Fitting a nanobody to a carboxypeptidase regulatory-like domain

A surface made mostly of beta strands poses a mixed chemical problem. Its nonpolar side chains lie among charged ones and polar backbone groups, so a binder that covers the first must also make up for the water it strips from the others. The target here, a carboxypeptidase regulatory-like domain-containing protein from Bacteroidota, presents such a surface to a nanobody, an antibody domain whose binding loops are called CDR1, CDR2 and CDR3. All structures and outcomes below are predictions, untested by experiment.

Target sequence: MKNMKMTVLALGVMTAGLFAFKGLETGSIKGTVTPADGAVKAWALSATDTLKADIMNGAFEIVNVKPGDYRLIIEAKAPYKSTAKDGVSVKDAQPTDVGEIKLDQ

Starting nanobody: QWQLVESGGGLVQAGGSLRLSCTASGFTVSSVLMGWYRQTAGNEREWVAFIFPLGYTIYADSVKGRFTISRDNAKNTVYLQMNSLKPEDTAVYYCAALDPGSDSVGPAKIYWGQGTPVTVSS

Backbone model:
């Protein structure tokens, strides 16, 4: 029996994940958009999976993303154009930060 | 219940054109993200084109400039105009509707059509 008493491994840098359950092998895709009110939703699309998150104050985080390669889609609102970012690779249990996405008109 | 019915597939010579249609029932095609996927033997389905509720479109790199997604809201129908077809475009093409649901994060549900085969011969 592995002792899963989480002695909180407060390795200061990697405190982002106290996992409550074994067997979850998901990451996330996060980022920001500029201007902060220019987009409404982010989508992560793979061959088999589609996940989304609302964009709140220009920030988004799409959670529970299985490892794989995704197209990230930012659904903008007028007058801004929607856009896509290819090649977003999600690793096992790792966040992927795509940085700032500047919207065009 | 949401249903999608594709049509327009068939056999075409390389360099030719086909127009696929996808008629929806149970929802309005302008209210959700609509798209086309394709699947070759032994592979998973891959997306080809999407049209957003506000009318923006995106394309896979392999089809940019050759394929055009559009919709006719009066007929509740989405189209894929496929020009300059190549043998590597041979696949079963699926219409898809992506329902985000009410949650602010999480999976969307994909509703699929039955698929329409396209064969591009050289």

Residues are numbered sequentially along each chain, not by an antibody scheme, and every mutation is in the binder.

1. What does Ile58Leu do in CDR2? It is predicted to weaken binding, so isoleucine stays. The isoleucine rests against target Ile73, and leucine keeps that contact while also reaching target Arg71. The two side chains are isomers, but isoleucine branches at the beta carbon, right beside the backbone. That shape may suit the spot better, though the contacts alone do not explain the loss.

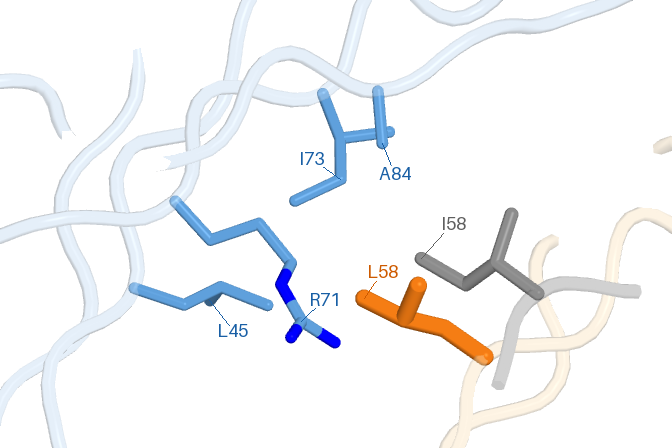
Ile58Leu near target Arg71 and Ile73, with the old side chain in gray, the new one in orange and target residues in blue. Only one of the repeated predictions is pictured each time, with dashes for its possible hydrogen bonds; a bond that most other predictions lack is treated as absent in the text.

2. How does the design fare with Leu98Tyr in CDR3? Predicted binding is weaker, and the mutation is dropped. Leucine lies against target Trp43 and Thr50, whereas the tyrosine variant cannot be placed reliably on the target. A longer, rigid ring may not fit where leucine does, but there are no dependable new contacts to confirm this.

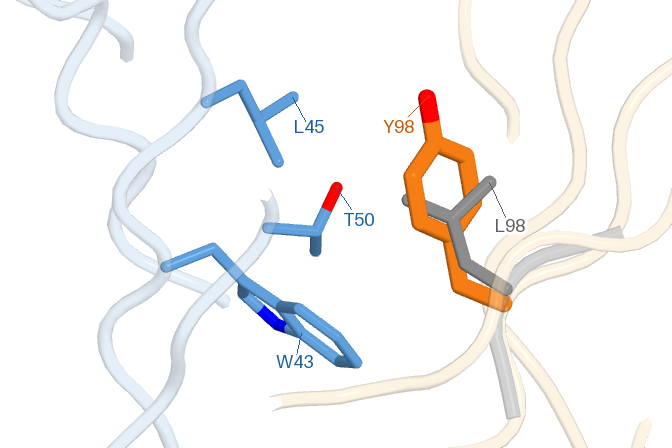
Leu98Tyr, shown with target Trp43, Leu45 and Thr50.

3. What happens with Gly106Phe, farther along CDR3? Predicted binding is far weaker, leaving the starting design in place. The glycine backbone forms a hydrogen bond with the backbone of target Lys52, and with phenylalanine no trustworthy arrangement of the complex emerges. Glycine can approach another chain closely and bend in ways other residues resist, so a bulky replacement plausibly disrupts this pairing.

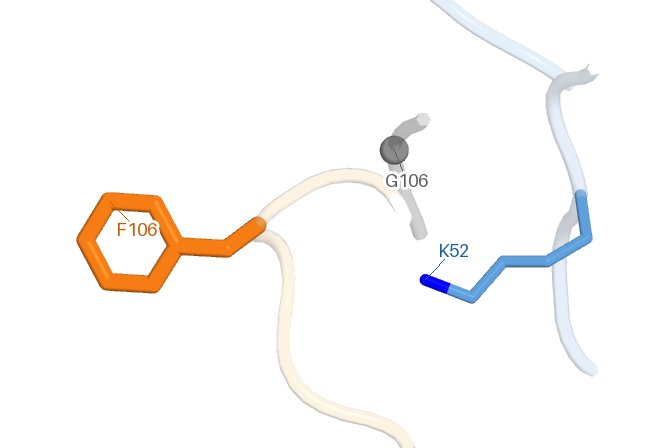
Gly106Phe beside target Lys52, with the variant laid onto the earlier design's pose.

4. Does Ala108Met in CDR3 help or hurt? It is predicted to weaken binding and is not kept. Alanine touches target Thr50 and pairs with its backbone. Methionine preserves this and extends to target Trp43 and Lys52, while binder Leu54 gains contact with target Glu75. The added contacts do not account for the result; perhaps confining a long, flexible side chain costs more than it returns.

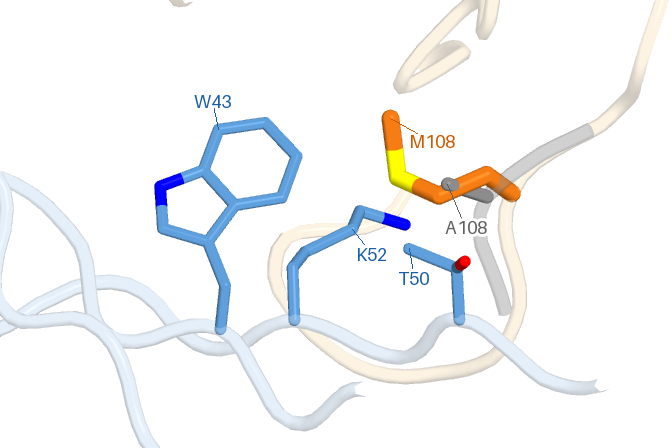
Ala108Met among target Trp43, Thr50 and Lys52.

5. What about Ile58Thr in CDR2? Predicted binding is stronger, and this becomes the best design so far. Threonine remains against target Ile73 and adds a hydrogen bond to target Arg71, although binder Ala108 loses its backbone bond to target Thr50. Threonine shares the beta branch of isoleucine, which leucine lacks, and also carries a hydroxyl. That combination seems suited to a spot between a nonpolar and a charged neighbor.

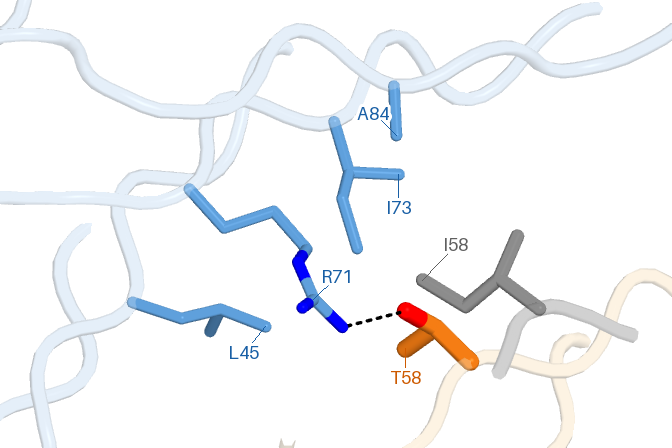
Ile58Thr with target Leu45, Arg71, Ile73 and Ala84.

6. What comes of Asp103Glu + Val105Thr in CDR3? The pair is predicted to strengthen binding, and both mutations are carried forward. Binder Asp103 has a backbone hydrogen bond to target Lys52, which glutamate only grazes in this model. Threonine keeps valine's contacts with target Ala53 and Val63 and adds hydrogen bonds to the backbone of target Glu61 and Val63. The bond between binder Ala108 and target Thr50 also returns. A hydroxyl on a valine-sized side chain is an appealing explanation, but neither mutation is tested alone, so the credit belongs to the pair.

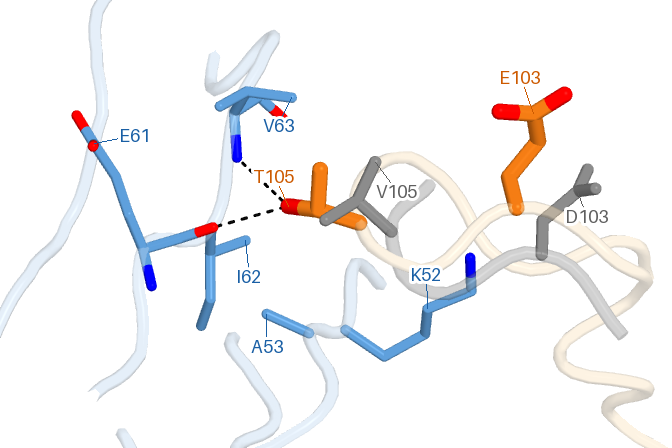
Asp103Glu + Val105Thr near target Lys52, Ala53, Glu61 and Val63.

7. How does Leu33Phe + Thr105Pro, spanning CDR1 and CDR3, turn out? Predicted binding is much weaker, and neither mutation stays. Phenylalanine touches target Trp43, as leucine does. Proline still meets target Ala53 and Val63 but lacks threonine's hydrogen bonds to the target backbone. The lost bonds, a stiffened loop or crowding by the larger CDR1 residue could each contribute, and this trial cannot separate them.

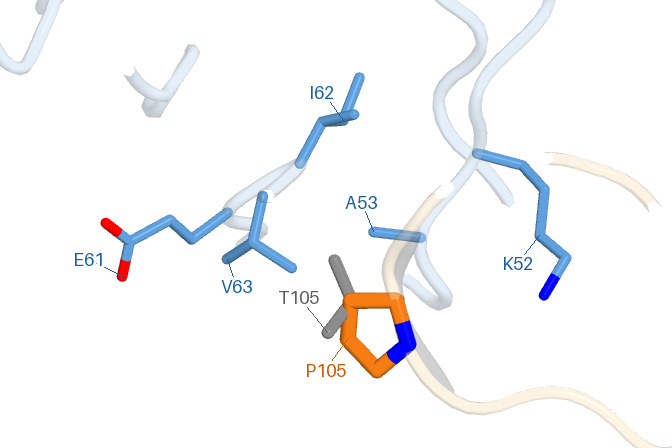
Thr105Pro beside target Ala53, Glu61 and Val63.

8. What is the effect of Ala108Gly in CDR3? It is predicted to weaken binding greatly, so alanine remains. In place of alanine's side-chain contact and backbone bond, glycine makes only faint contact with target Thr50. Elsewhere, binder Trp47 parts from target Arg71 and binder Leu54 from target Lys77. Removing a methyl group takes away contact surface and frees the backbone, which may unsettle how the whole nanobody sits.

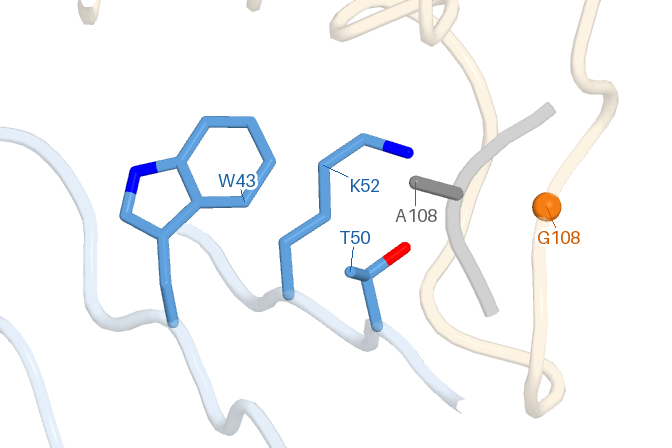
Ala108Gly with target Trp43, Thr50 and Lys52.

9. Where does Gly106Pro in CDR3 lead? To far weaker predicted binding, and it is discarded. The backbone bond to target Lys52 disappears, and proline finds no lasting contact. Neighboring binder Thr105 loses its hold on target Ala53 and Glu61, and binder Trp47 leaves target Arg71. Proline has no backbone NH to donate and its ring restricts the chain, both likely handicaps where backbones pair.

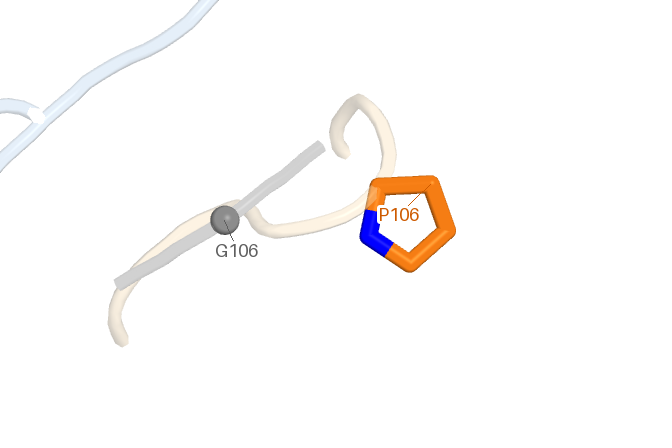
Gly106Pro, with the old binder laid onto the new pose and no target residue near enough to draw.

10. What does Ala108Val bring to CDR3? Predicted binding is stronger, and valine joins the best design so far. Like alanine, it touches target Thr50 and pairs with its backbone, while binder Tyr37 loses a hydrogen bond to that same residue. These contacts offer no clear reason for the gain. Valine favors extended, strand-like backbones, so it may steady the pairing without the looseness of glycine or the length of methionine.

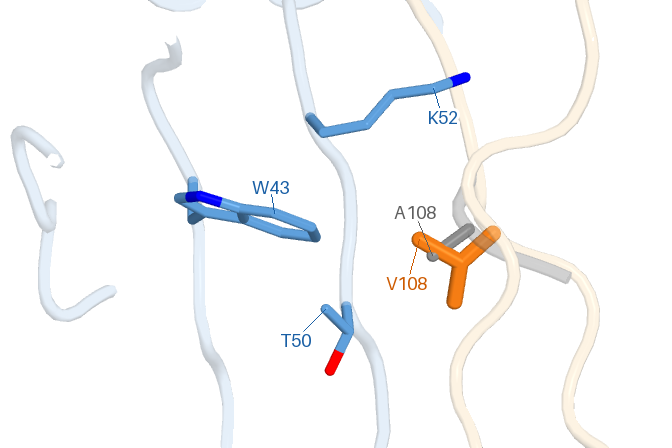
Ala108Val near target Trp43, Thr50 and Lys52.

11. How does the interface respond to Pro100Glu in CDR3? Predicted binding is about the same, so proline is retained. Both residues touch target Lys52 and bond to it through their backbone. Glutamate also reaches target Trp43 and forms a salt bridge with target Lys41, but it comes close to the negative charge of target Asp54. That repulsion, with the cost of shedding water, may cancel the attraction.

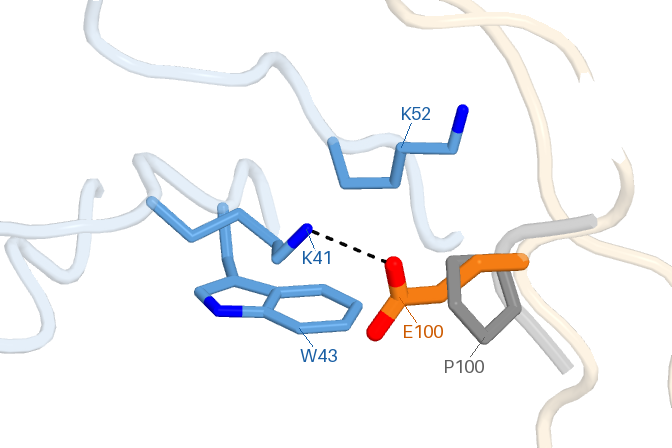
Pro100Glu with target Lys41, Trp43 and Lys52.

12. What follows from Tyr59Glu in CDR2? Predicted binding is essentially unchanged, and tyrosine stays. Either residue uses its backbone to form a hydrogen bond with target Arg71, and glutamate makes no salt bridge despite its opposite charge. A contact made by the backbone can survive a large change of side chain, which is probably what happens here.

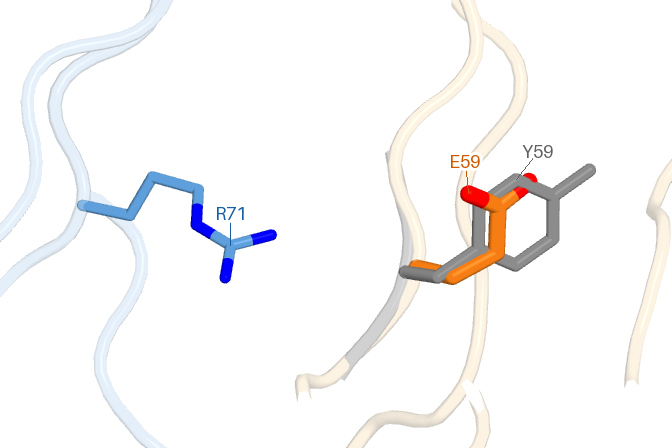
Tyr59Glu beside target Arg71.

13. How does Gly106Val fare in CDR3? It is predicted to weaken binding sharply and is set aside. Glycine's hydrogen bonds to target Lys52 vanish, and valine holds no persistent contact. Binder Ser104 separates from target Asp54, and binder Thr105 from target Ala53. Even this modest side chain appears to displace the neighboring stretch of loop.

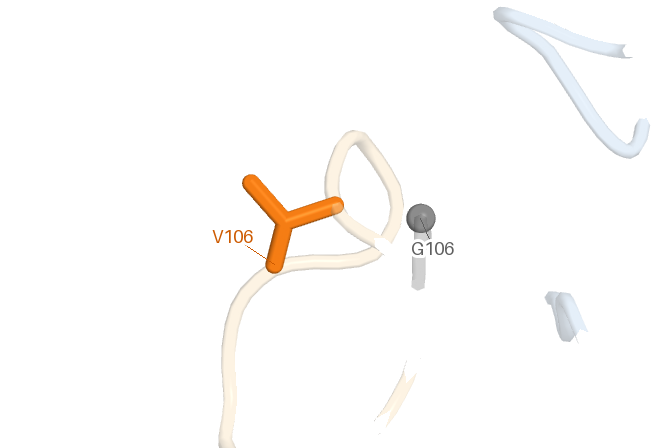
Gly106Val, with the old binder overlaid on the new pose and no target residue within drawing range.

14. What does Leu54Phe do in CDR2? It leaves predicted binding about level, so leucine is kept. Leucine lies against target Glu75 and Lys77 and has a backbone hydrogen bond to the glutamate. Phenylalanine retains only the packing against target Glu75, which binder Phe52 now loses. The broader ring may make up for the missing contacts, but it brings no net benefit.

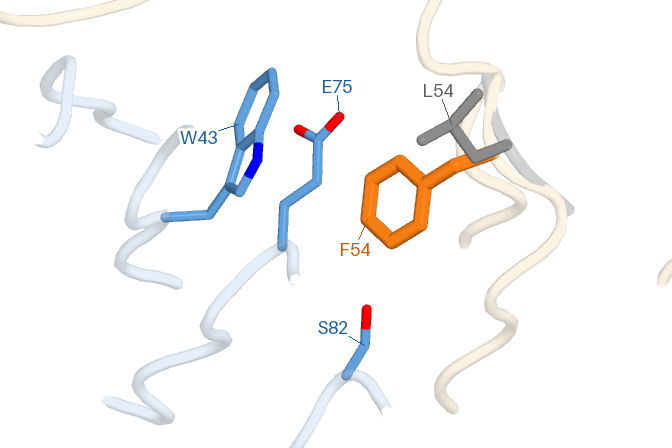
Leu54Phe with target Trp43, Glu75 and Ser82, the old binder laid onto the new pose.

15. What results from Ser104Gly in CDR3? Predicted binding is weaker, and serine remains. Serine rests against target Asp54 and pairs with its backbone. Glycine keeps the pairing and adds hydrogen bonds to target Lys52 and Asp54, but gives up the packing. Binder Ser102 and Val108 gain contact with target Lys52, while binder Leu54 loses target Glu75 and Lys77. A more flexible CDR3 may be settling differently, at the expense of CDR2.

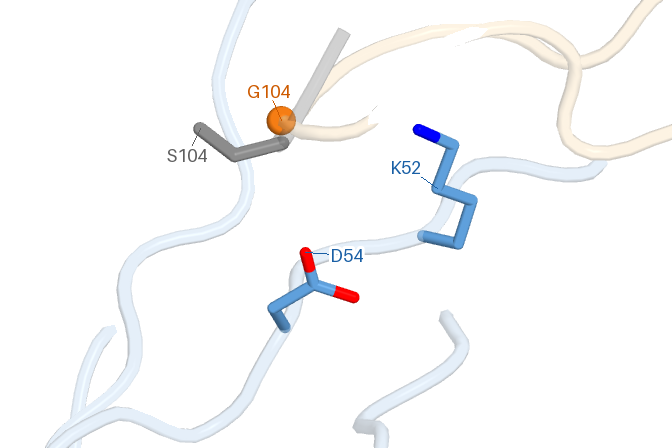
Ser104Gly near target Lys52 and Asp54.

16. Does Gly106Gln in CDR3 help or hurt? It is predicted to weaken binding, so glycine stays. Glutamine's backbone still bonds to target Lys52, but the backbone-to-backbone pairing is gone, as is that between binder Ser104 and target Asp54. Binder Leu54 also loses target Glu75. New contacts from binder Pro100 to target Trp43 and from binder Ser104 to target Lys52 evidently do not compensate. Glutamine's flexibility may explain why the penalty is milder than with phenylalanine, proline or valine.

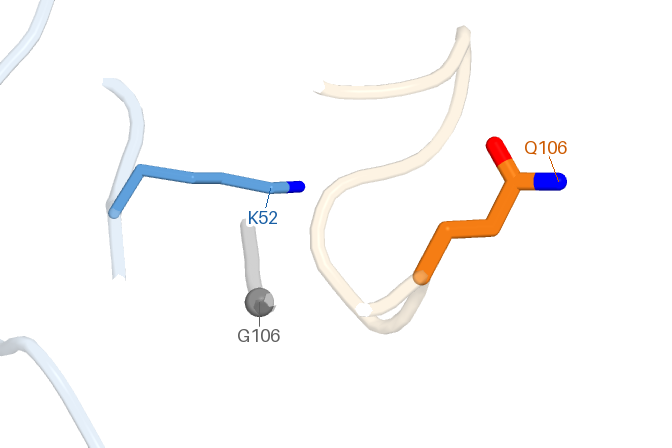
Gly106Gln beside target Lys52, with the old binder laid onto the new pose.

17. What happens with Leu98Ile + Val108Tyr in CDR3? Predicted binding is far weaker, and both mutations are rejected. Isoleucine maintains leucine's contact with target Thr50, but tyrosine only brushes that residue and loses valine's backbone pairing. Binder Thr105 also loses its hydrogen bond to target Val63, and binder Gly106 part of its bonding to target Lys52. A ring too large for the position would fit the methionine result, although isoleucine may share the blame.

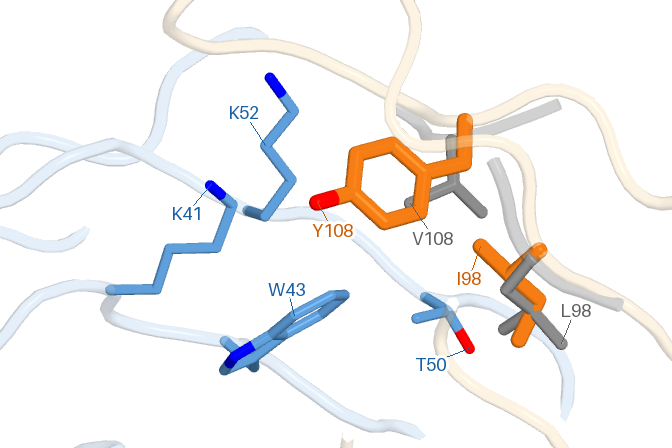
Leu98Ile + Val108Tyr with target Lys41, Trp43, Thr50 and Lys52.

The best design overall comes from trial 10 and carries Ile58Thr + Asp103Glu + Val105Thr + Ala108Val. Its predicted binding is far stronger than that of the starting nanobody, and its interface is modelled with confidence.

Final sequence: QWQLVESGGGLVQAGGSLRLSCTASGFTVSSVLMGWYRQTAGNEREWVAFIFPLGYTTYADSVKGRFTISRDNAKNTVYLQMNSLKPEDTAVYYCAALDPGSESTGPVKIYWGQGTPVTVSS

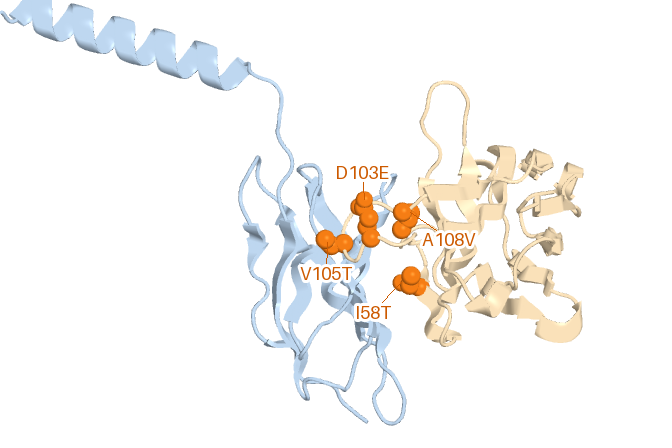
The whole final complex, with the target in pale blue, the binder in pale orange and the side chains that differ from the start as orange spheres.

What, then, does this target want from a binder? The predictions favor a CDR3 that runs along a target strand, with the backbones of binder Ser104, Gly106 and Val108 paired to target Asp54, Lys52 and Thr50, respectively. Binder position 106 does best as glycine, since every replacement tried disrupts the pairing or the pose. Glycine is not favored throughout, however: serine does better at 104, and compact, branched valine is the best residue tried at 108.

The predictions also favor small hydroxyl-bearing side chains where nonpolar and polar groups meet. Binder Thr58 touches target Ile73 while bonding to target Arg71, and binder Thr105, favored together with Glu103, combines nonpolar contact with bonds to the target backbone. Around them, binder Leu33, Phe50, Phe52 and Tyr56 cover target Trp43, Leu45 and Ile73. The framework contributes too, with binder Trp47 against target Leu45 and Ala47 and binder Asp61 in a salt bridge with target Arg71, although none of these surrounding residues is tested alone.

Binder positions 54, 59 and 100 tolerate the replacements tried without predicted gain. The choices to avoid are a side chain at 106, glycine at 104 or 108, leucine at 58, and long or bulky residues at 98 and 108, even when they reach more of the target.